Trying mutations on a minibinder against a Phycisphaerae transcriptional repressor

The target is a transcriptional repressor from a Phycisphaerae bacterium.

Target sequence: MVTDAQNPADRDDQAAADQGSFGDSRSPLVSRLRSRLRMEGLRCTPQRLAIYETLCGSSHPTAEELHASVSSRMSMSLATVYNTLDLFSSKGIILRIPSNSGSFRYCGGQRSHMHFQYQGSDRMVDVPLDLGEKIMDSISESVLSEIEERLGVRIDGMDVQFMGTSSSGQEVVDS

Starting binder: MTKEEALAYKYLMLAAMQELFEKGKEKEEKKLAKIFPKFFASEDSEEKERLAKEFFKLFKEYMKQ

A model of the two together, with the target as the first chain:
């Protein structure tokens, strides 16, 4: 019987640099980040992997919240976190989102691109993925094309933010 | 403060916090880290200038220790 020998990703040039609980070379997140950074001519360092993985497992953290979370598992300066988030935001790898507190919040590439921002607080939550899909399915391709024609642009992506208040006075948390 | 000046200050502030971190001055880094987010997110030129002055005054004091 032939064993199912998966051909491990033999292009994992960073497998020997795997440190701690970050940077599993077979993680979809790791693979996506490495590919994206290679496209931009950038190294995929352990610090960049740790920040990205931590962000993608978080609910819209500030840089300070992200730093606190990452630092429990890998020693890292706050400056490194800010520099990395700035780099990732400038390359479109993550989203930098203004918040009511006057600080930025960040959203990783694996989370919903639709958010609800409570007015009067700094709480921001994902629109449930199934509802976000329904919204995306309802958007007219012809209207999107009309936007492109009228503005002379090509739409390469879309972020949607809803804003409002709780109807019950209770704010939900991301699941 | 001009856009170019704000960008330069942003990177200088990040470099200053990195230096404190490398020297093991974590308490000092954390104090500067309470100023930097306000500078970074502010859209008010006068506020940015005040925050930058406060930041580097403290940084110079911390580096003398």
């Amino acid at each position: 019987m032939v064993t199912d020998a998966q051909n491990p990703a033999d292009r994992d040039d960073q497998a020997a640099a795997d440190q701690g609980s970050f940077g599993d070379s077979r993680s979809p997140l790791v693979s996506r980040l490495r590919s994206r950074l290679r496209m931009e001519g950038l190294r995929c360092t352990p610090q960049r992997l740790a920040i990205y993985e931590t962000l993608c497992g978080s609910s819209h953290p500030t840089a300070e919240e992200l730093h606190a979370s990452v630092s429990s598992r890998m020693s890292m300066s706050l400056a490194t976190v800010y520099n990395t988030l700035d780099l990732f935001s400038s390359k479109g790898i993550i989203l930098r989102i203004p918040s009511n507190s006057g600080s930025f919040r960040y959203c990783g590439g694996q989370r919903s691109h639709m958010h609800f921002q409570y007015q009067g607080s700094d709480r921001m939550v994902d629109v449930p993925l199934d509802l976000g899909e329904k919204i995306m399915d309802s958007i007219s391709e012809s209207v999107l094309s009309e936007i492109e024609e009228r503005l002379g642009v090509r739409i390469d992506g879309m972020d949607v933010q809803f804003m409002g208040t709780s109807s019950s006075g209770q704010e939900v948390v991301d699941s | 403060m001009t856009k170019e000046e704000a960008l330069a200050y942003k990177y200088l502030m990040l470099a200053a916090m990195q230096e404190l971190f490398e020297k093991g001055k974590e308490k000092e880094e954390k104090k500067l880290a309470k100023i930097f987010p306000k500078f970074f997110a502010s859209e008010d030129s006068e506020e940015k200038e005040r925050l930058a002055k406060e930041f580097f005054k403290l940084f110079k004091e911390y580096m003398k220790q």

All structures and outcomes here are predictions from a structural model, and none has been verified by measurement.

In the first trial, grafting L14V+F40I onto the starting design is predicted to loosen its grip on the target drastically. The binder's Leu14, on helix 1, originally rests against target Ala79 and Tyr82, while Phe40, on helix 2, meets target Tyr82 and Phe104. The variant has no reliable bound arrangement. Both replacements are smaller and beta-branched, so they may cover Tyr82 poorly, but their effects can't be separated. The starting design remains the incumbent, meaning the best so far.

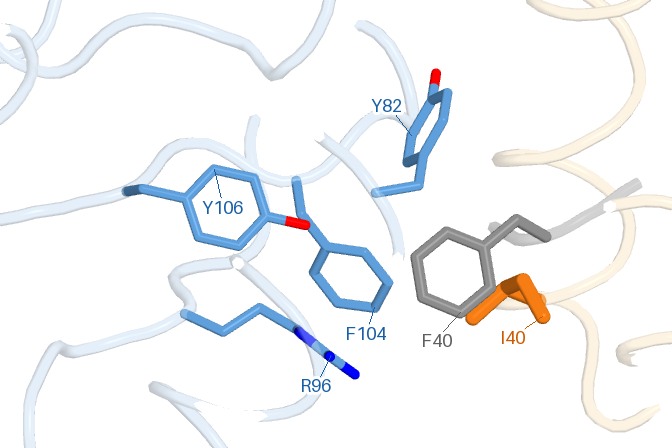
F40I beside target Tyr82, Arg96, Phe104 and Tyr106, with the old side chain in gray, the new one in orange and target residues in blue. Here and below, any dashes link polar atoms that lie close in one sampled model; the text goes by what most predictions agree on, which may be fewer bonds.

Next comes E29D+F36L: a worse binder, by prediction. Glu29 on the binder's helix 2 hydrogen bonds to the backbone of target Leu78, whereas aspartate, one carbon shorter, makes no lasting contact. Leu36 still lies against target Tyr82, as Phe36 does, and binder Ala41 picks up target Gly102. The missing hydrogen bond is a reasonable suspect, though losing the aromatic ring could matter too.

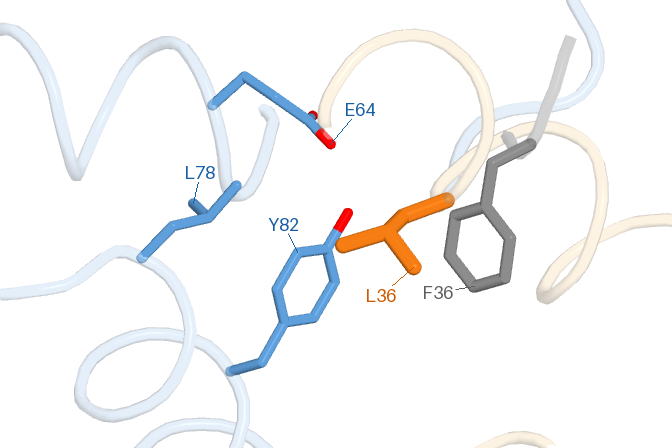
F36L with target Glu64, Leu78 and Tyr82.

The following trial evaluates E29K+F36L, which hurts predicted binding badly. This time the model can't place the binder with any certainty. The only difference from the previous variant is lysine rather than aspartate at binder position 29, so the extra damage points there. Lysine can't accept a hydrogen bond from the target backbone, and it reverses the charge.

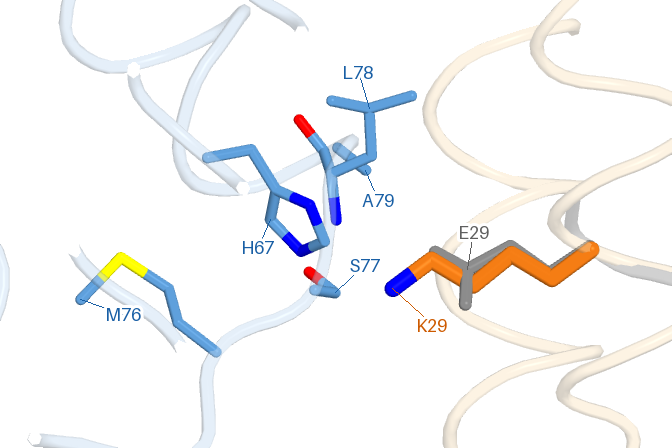
E29K, overlaid on the incumbent's pose, near target Met76, Ser77, Leu78 and Ala79.

With F40M, the binder is expected to bind the target less readily. Its Phe40 ring sits against target Tyr82 and Phe104, while methionine holds no consistent contact with the target. The flexible chain apparently doesn't settle where the ring does, so being hydrophobic isn't sufficient here.

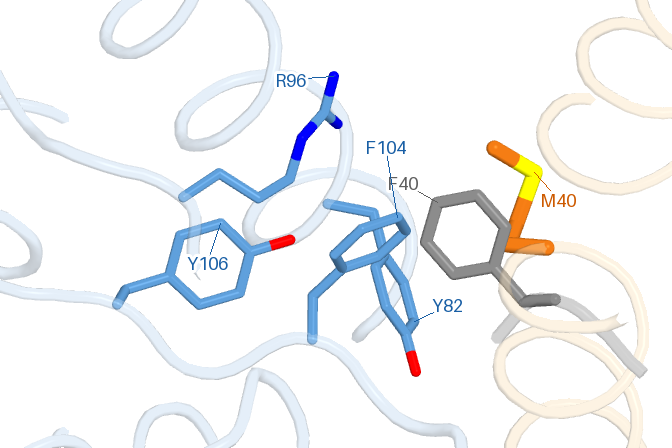
F40M among target Tyr82, Arg96, Phe104 and Tyr106.

The F21H+A33Y variant is thought to be far less able to bind the target. In the incumbent, Phe21 on helix 1 leans on the target's Met76 and Ser77 loop, and Ala33 on helix 2 only grazes target Glu64 and Leu78. No convincing complex emerges for the variant. Histidine offers less nonpolar surface and tyrosine needs much more room than alanine, so either could be responsible.

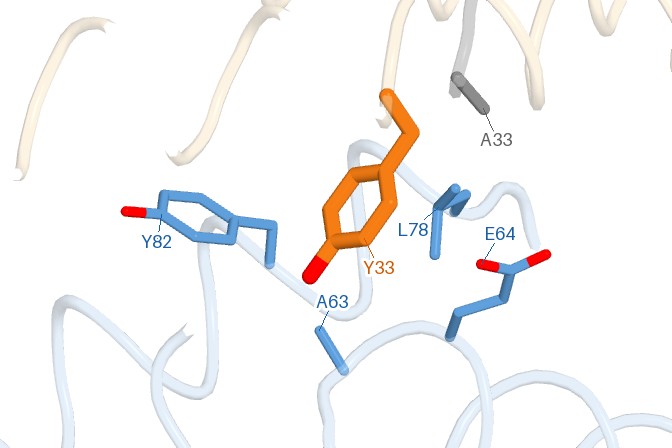
A33Y near target Ala63, Glu64, Leu78 and Tyr82.

Putting A33M alone onto the incumbent greatly weakens its modelled grip. Again there is no dependable placement, and here a single mutation is enough. The light contact of binder Ala33 with target Glu64 and Leu78 might look like a gap to fill, but the methionine and tyrosine results both fit a position with little spare room.

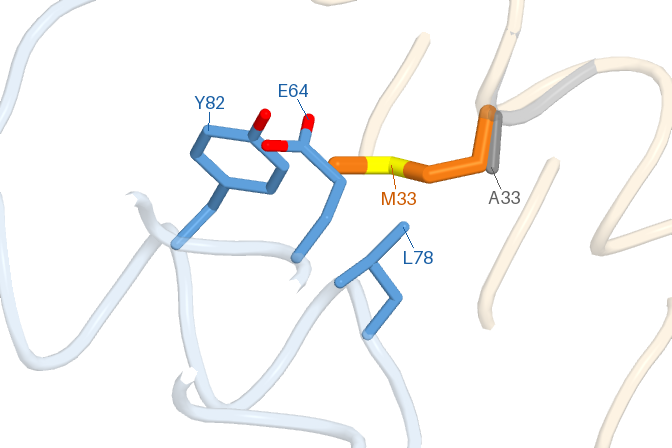
A33M, overlaid on the incumbent's pose, with target Glu64, Leu78 and Tyr82.

Then Y11E+F21Y: a better predicted binder. Tyr21 keeps the phenylalanine's contacts with target Met76 and Ser77 and adds a hydrogen bond to target Ser75, a natural use of a hydroxyl beside a polar loop. On helix 1, binder Tyr11 only brushes target Asn83 and Asp86, and Glu11 makes no persistent contact. The new bond is the visible gain, but this trial can't divide the credit. Both mutations enter the incumbent.

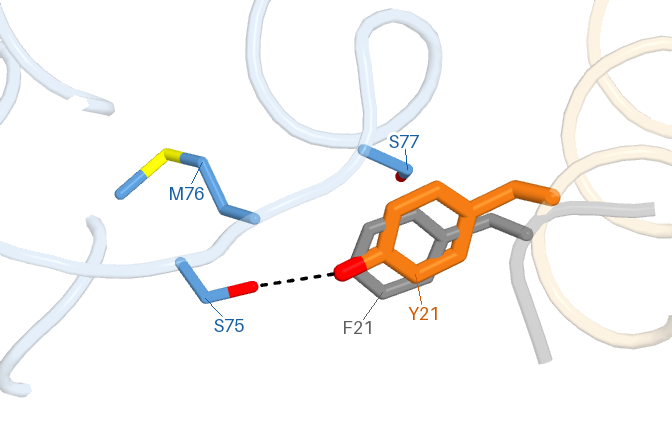
F21Y against target Ser75, Met76 and Ser77.

Evaluating F36V shows that it hurts computed binding. Binder Val36 still touches target Tyr82, but the surrounding contacts shift. Binder Met17 gains target Ala79 and Tyr82, and binder Glu29 now nestles against target Leu78. Meanwhile binder Leu14 loses target Ala79, and binder Phe40 loses target Arg96 and Phe104. The large ring at position 36 may help set how the binder sits, which would also fit the poor results with leucine.

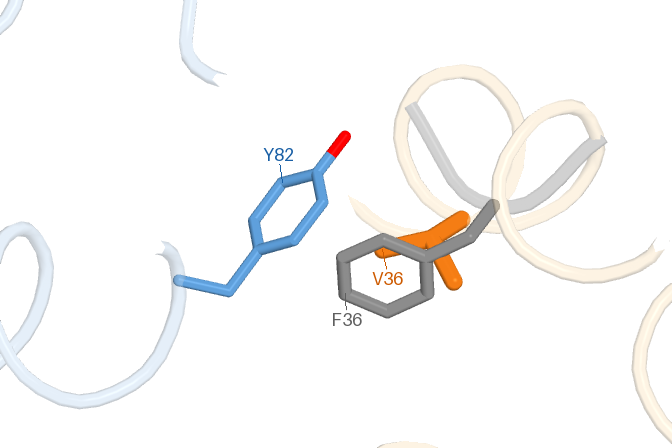
F36V next to target Tyr82.

Given L14N+A41K, the binder is predicted to bind much less readily. The incumbent's Leu14 covers target Ala79 and Tyr82, and its Ala41, on helix 2, meets Ser103 and Phe104 on a target strand. The variant finds no trustworthy binding position. Each mutation puts a polar group where a nonpolar one is packing, which could be costly at either site.

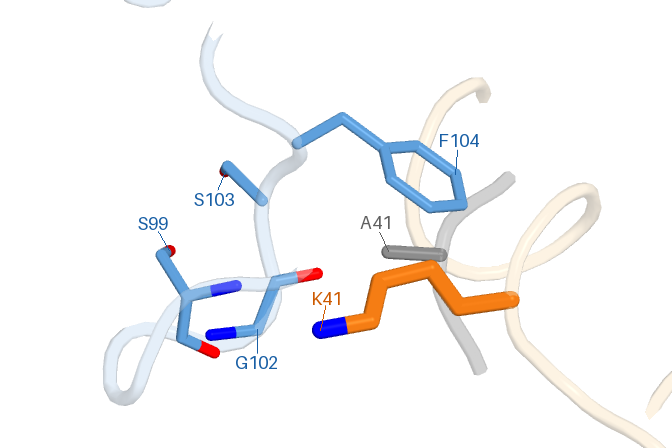
A41K near target Ser99, Gly102, Ser103 and Phe104.

The Q18T+Y21V variant is expected to be much less able to bind. Gln18 on the binder's helix 1 hydrogen bonds to target Ser77, and Tyr21 engages the whole target stretch from Ser75 to Ser77. With both shortened, the model no longer settles on a complex. Threonine and valine probably fall short of the loop, and both are less comfortable in a helix, though neither is tested alone.

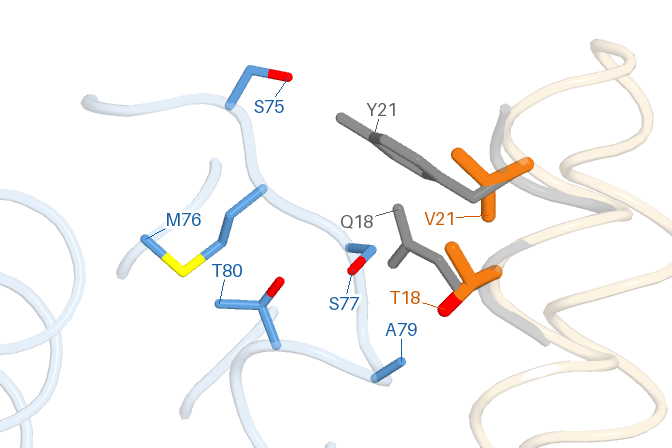
Q18T+Y21V, overlaid on the incumbent's pose, with target Ser75, Met76, Ser77, Ala79 and Thr80.

Grafting A41I+L58K onto the incumbent improves its predicted grip. Where binder Ala41 reaches only target Ser103 and Phe104, isoleucine also covers Pro98 and Gly102, extending a nonpolar side chain across the strand surface. Binder Met17 gains target Ala79, and binder Glu29 gains packing against target Ser77 and Leu78. Position 58, on the binder's helix 3, has no stable target contact with either residue. That makes Ile41 the likelier contributor, without excluding an indirect effect of Lys58. Both are carried forward.

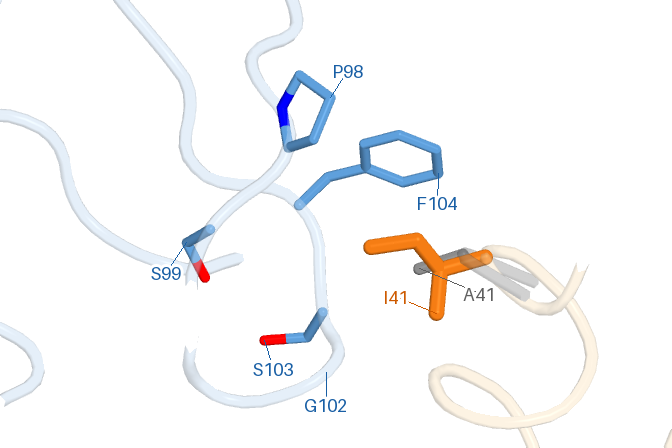
A41I with target Pro98, Ser99, Gly102, Ser103 and Phe104.

L14M follows: a much worse binder in the model. Binder Met14 keeps the leucine's contact with target Tyr82 and adds Asn83, while binder Lys30 loses target Leu78. Those small changes don't readily explain so large a drop. Since the valine and asparagine variants also fare badly, albeit with second mutations, leucine's particular shape may matter here.

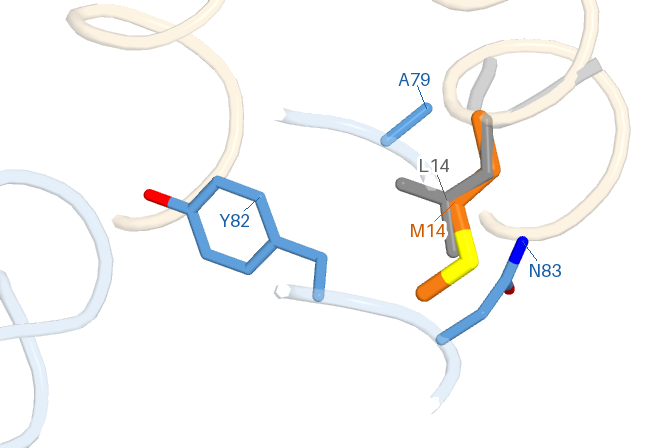
L14M beside target Ala79, Tyr82 and Asn83.

Another trial evaluates E29N+K38I, which severely hurts predicted binding. The incumbent's Glu29 lies against target Ser77 and Leu78 and hydrogen bonds to the backbone of both Leu78 and Ala79. Its Lys38, also on helix 2, only skims target Gly102. The variant's placement is unresolved. Asparagine gives up both length and charge at a well-connected position, making it the stronger suspect, although Ile38 isn't cleared.

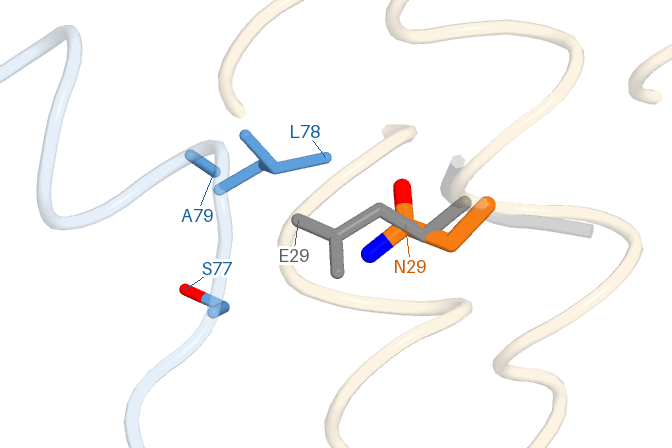
E29N, overlaid on the incumbent's pose, at target Ser77, Leu78 and Ala79.

Carrying just E29Q, the binder is expected to bind far less readily. No credible complex forms, even though glutamine has the same reach as binder Glu29. Target Leu78 and Ala79 sit at the start of a helix, where exposed backbone NH groups favor a negatively charged acceptor. A need for both charge and reach would account for the results with glutamine, asparagine, lysine and aspartate.

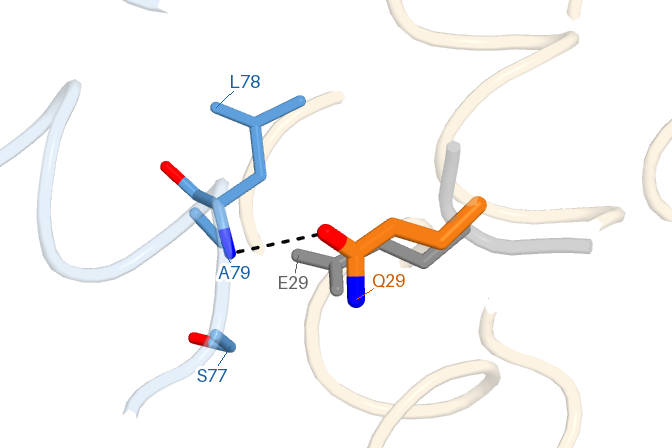
E29Q at target Ser77, Leu78 and Ala79.

The Y21F reversion is thought to leave the binder less able to bind. Its ring stays against target Met76 and Ser77, but the hydrogen bond to target Ser75 disappears, and binder Met17 loses target Ala79. This isolates the hydroxyl and supports the idea that Tyr21 contributes to the earlier gain from Y11E+F21Y. The incumbent keeps tyrosine.

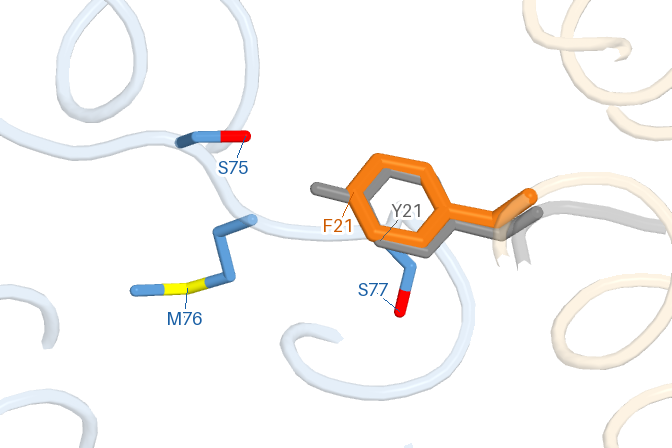
Y21F against target Ser75, Met76 and Ser77.

Adding F40D to the incumbent tightens its computed grip. Binder Phe40 rests on target Arg96 and Phe104, whereas Asp40 keeps only the Phe104 contact and lies near the like charge of target Asp86. Binder Met17 gains target Tyr82, and binder Lys10 comes close to target Arg96, another like-charge pairing. These contacts don't explain the improvement. Target Arg96 might offer some electrostatic compensation, but no salt bridge to Asp40 appears. The mutation is kept.

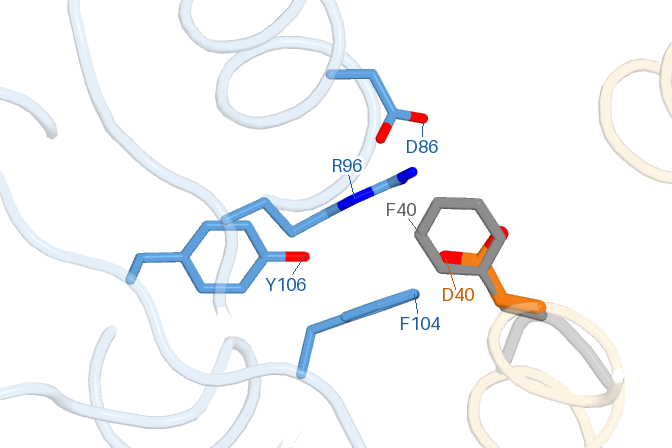
F40D among target Asp86, Arg96, Phe104 and Tyr106.

The best design overall is therefore Y11E+F21Y+F40D+A41I+L58K. It is predicted to bind far better than the start, and its interface is modelled with confidence.

Final binder: MTKEEALAYKELMLAAMQELYEKGKEKEEKKLAKIFPKFDISEDSEEKERLAKEFFKKFKEYMKQ

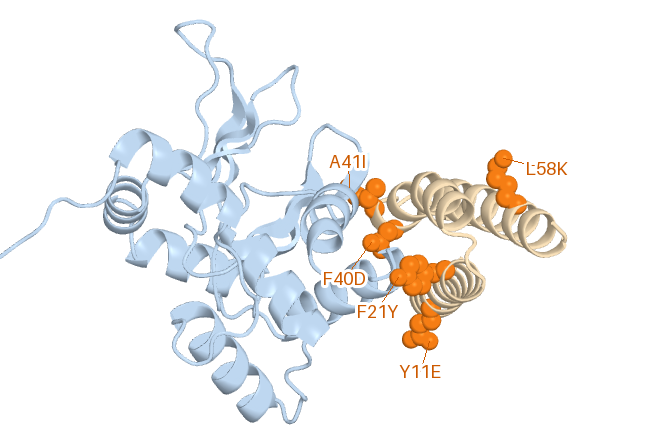
The whole final complex, with the target in pale blue, the binder in pale orange and side chains that differ from the start as orange spheres.

At the target's Ser75 to Ala79 stretch, the predictions favor precise polar contacts. They most clearly want glutamate at binder position 29, reaching the backbone of target Leu78 and Ala79, and tyrosine at 21, offering both a ring and a hydroxyl to the loop. Binder Gln18 supplies a hydrogen bond to target Ser77, and binder Lys10 a salt bridge to target Asp86, though neither is tested in isolation.

Around target Tyr82, the model favors the nonpolar group of binder Leu14, Met17 and Phe36, with Met17 and Lys30 also touching target Leu78 and a small alanine at binder position 33. On the target's strands, it favors a branched hydrophobe such as isoleucine at binder position 41, spanning target Pro98 and Gly102 to Phe104, though that mutation arrives together with L58K. At binder position 40, aspartate beats phenylalanine and methionine falls below it, for reasons that remain unclear.

The changes to avoid, on these predictions, are shortening, neutralizing or reversing the binder's Glu29, adding bulk at 33, replacing Leu14, shrinking Phe36 and removing the Tyr21 hydroxyl.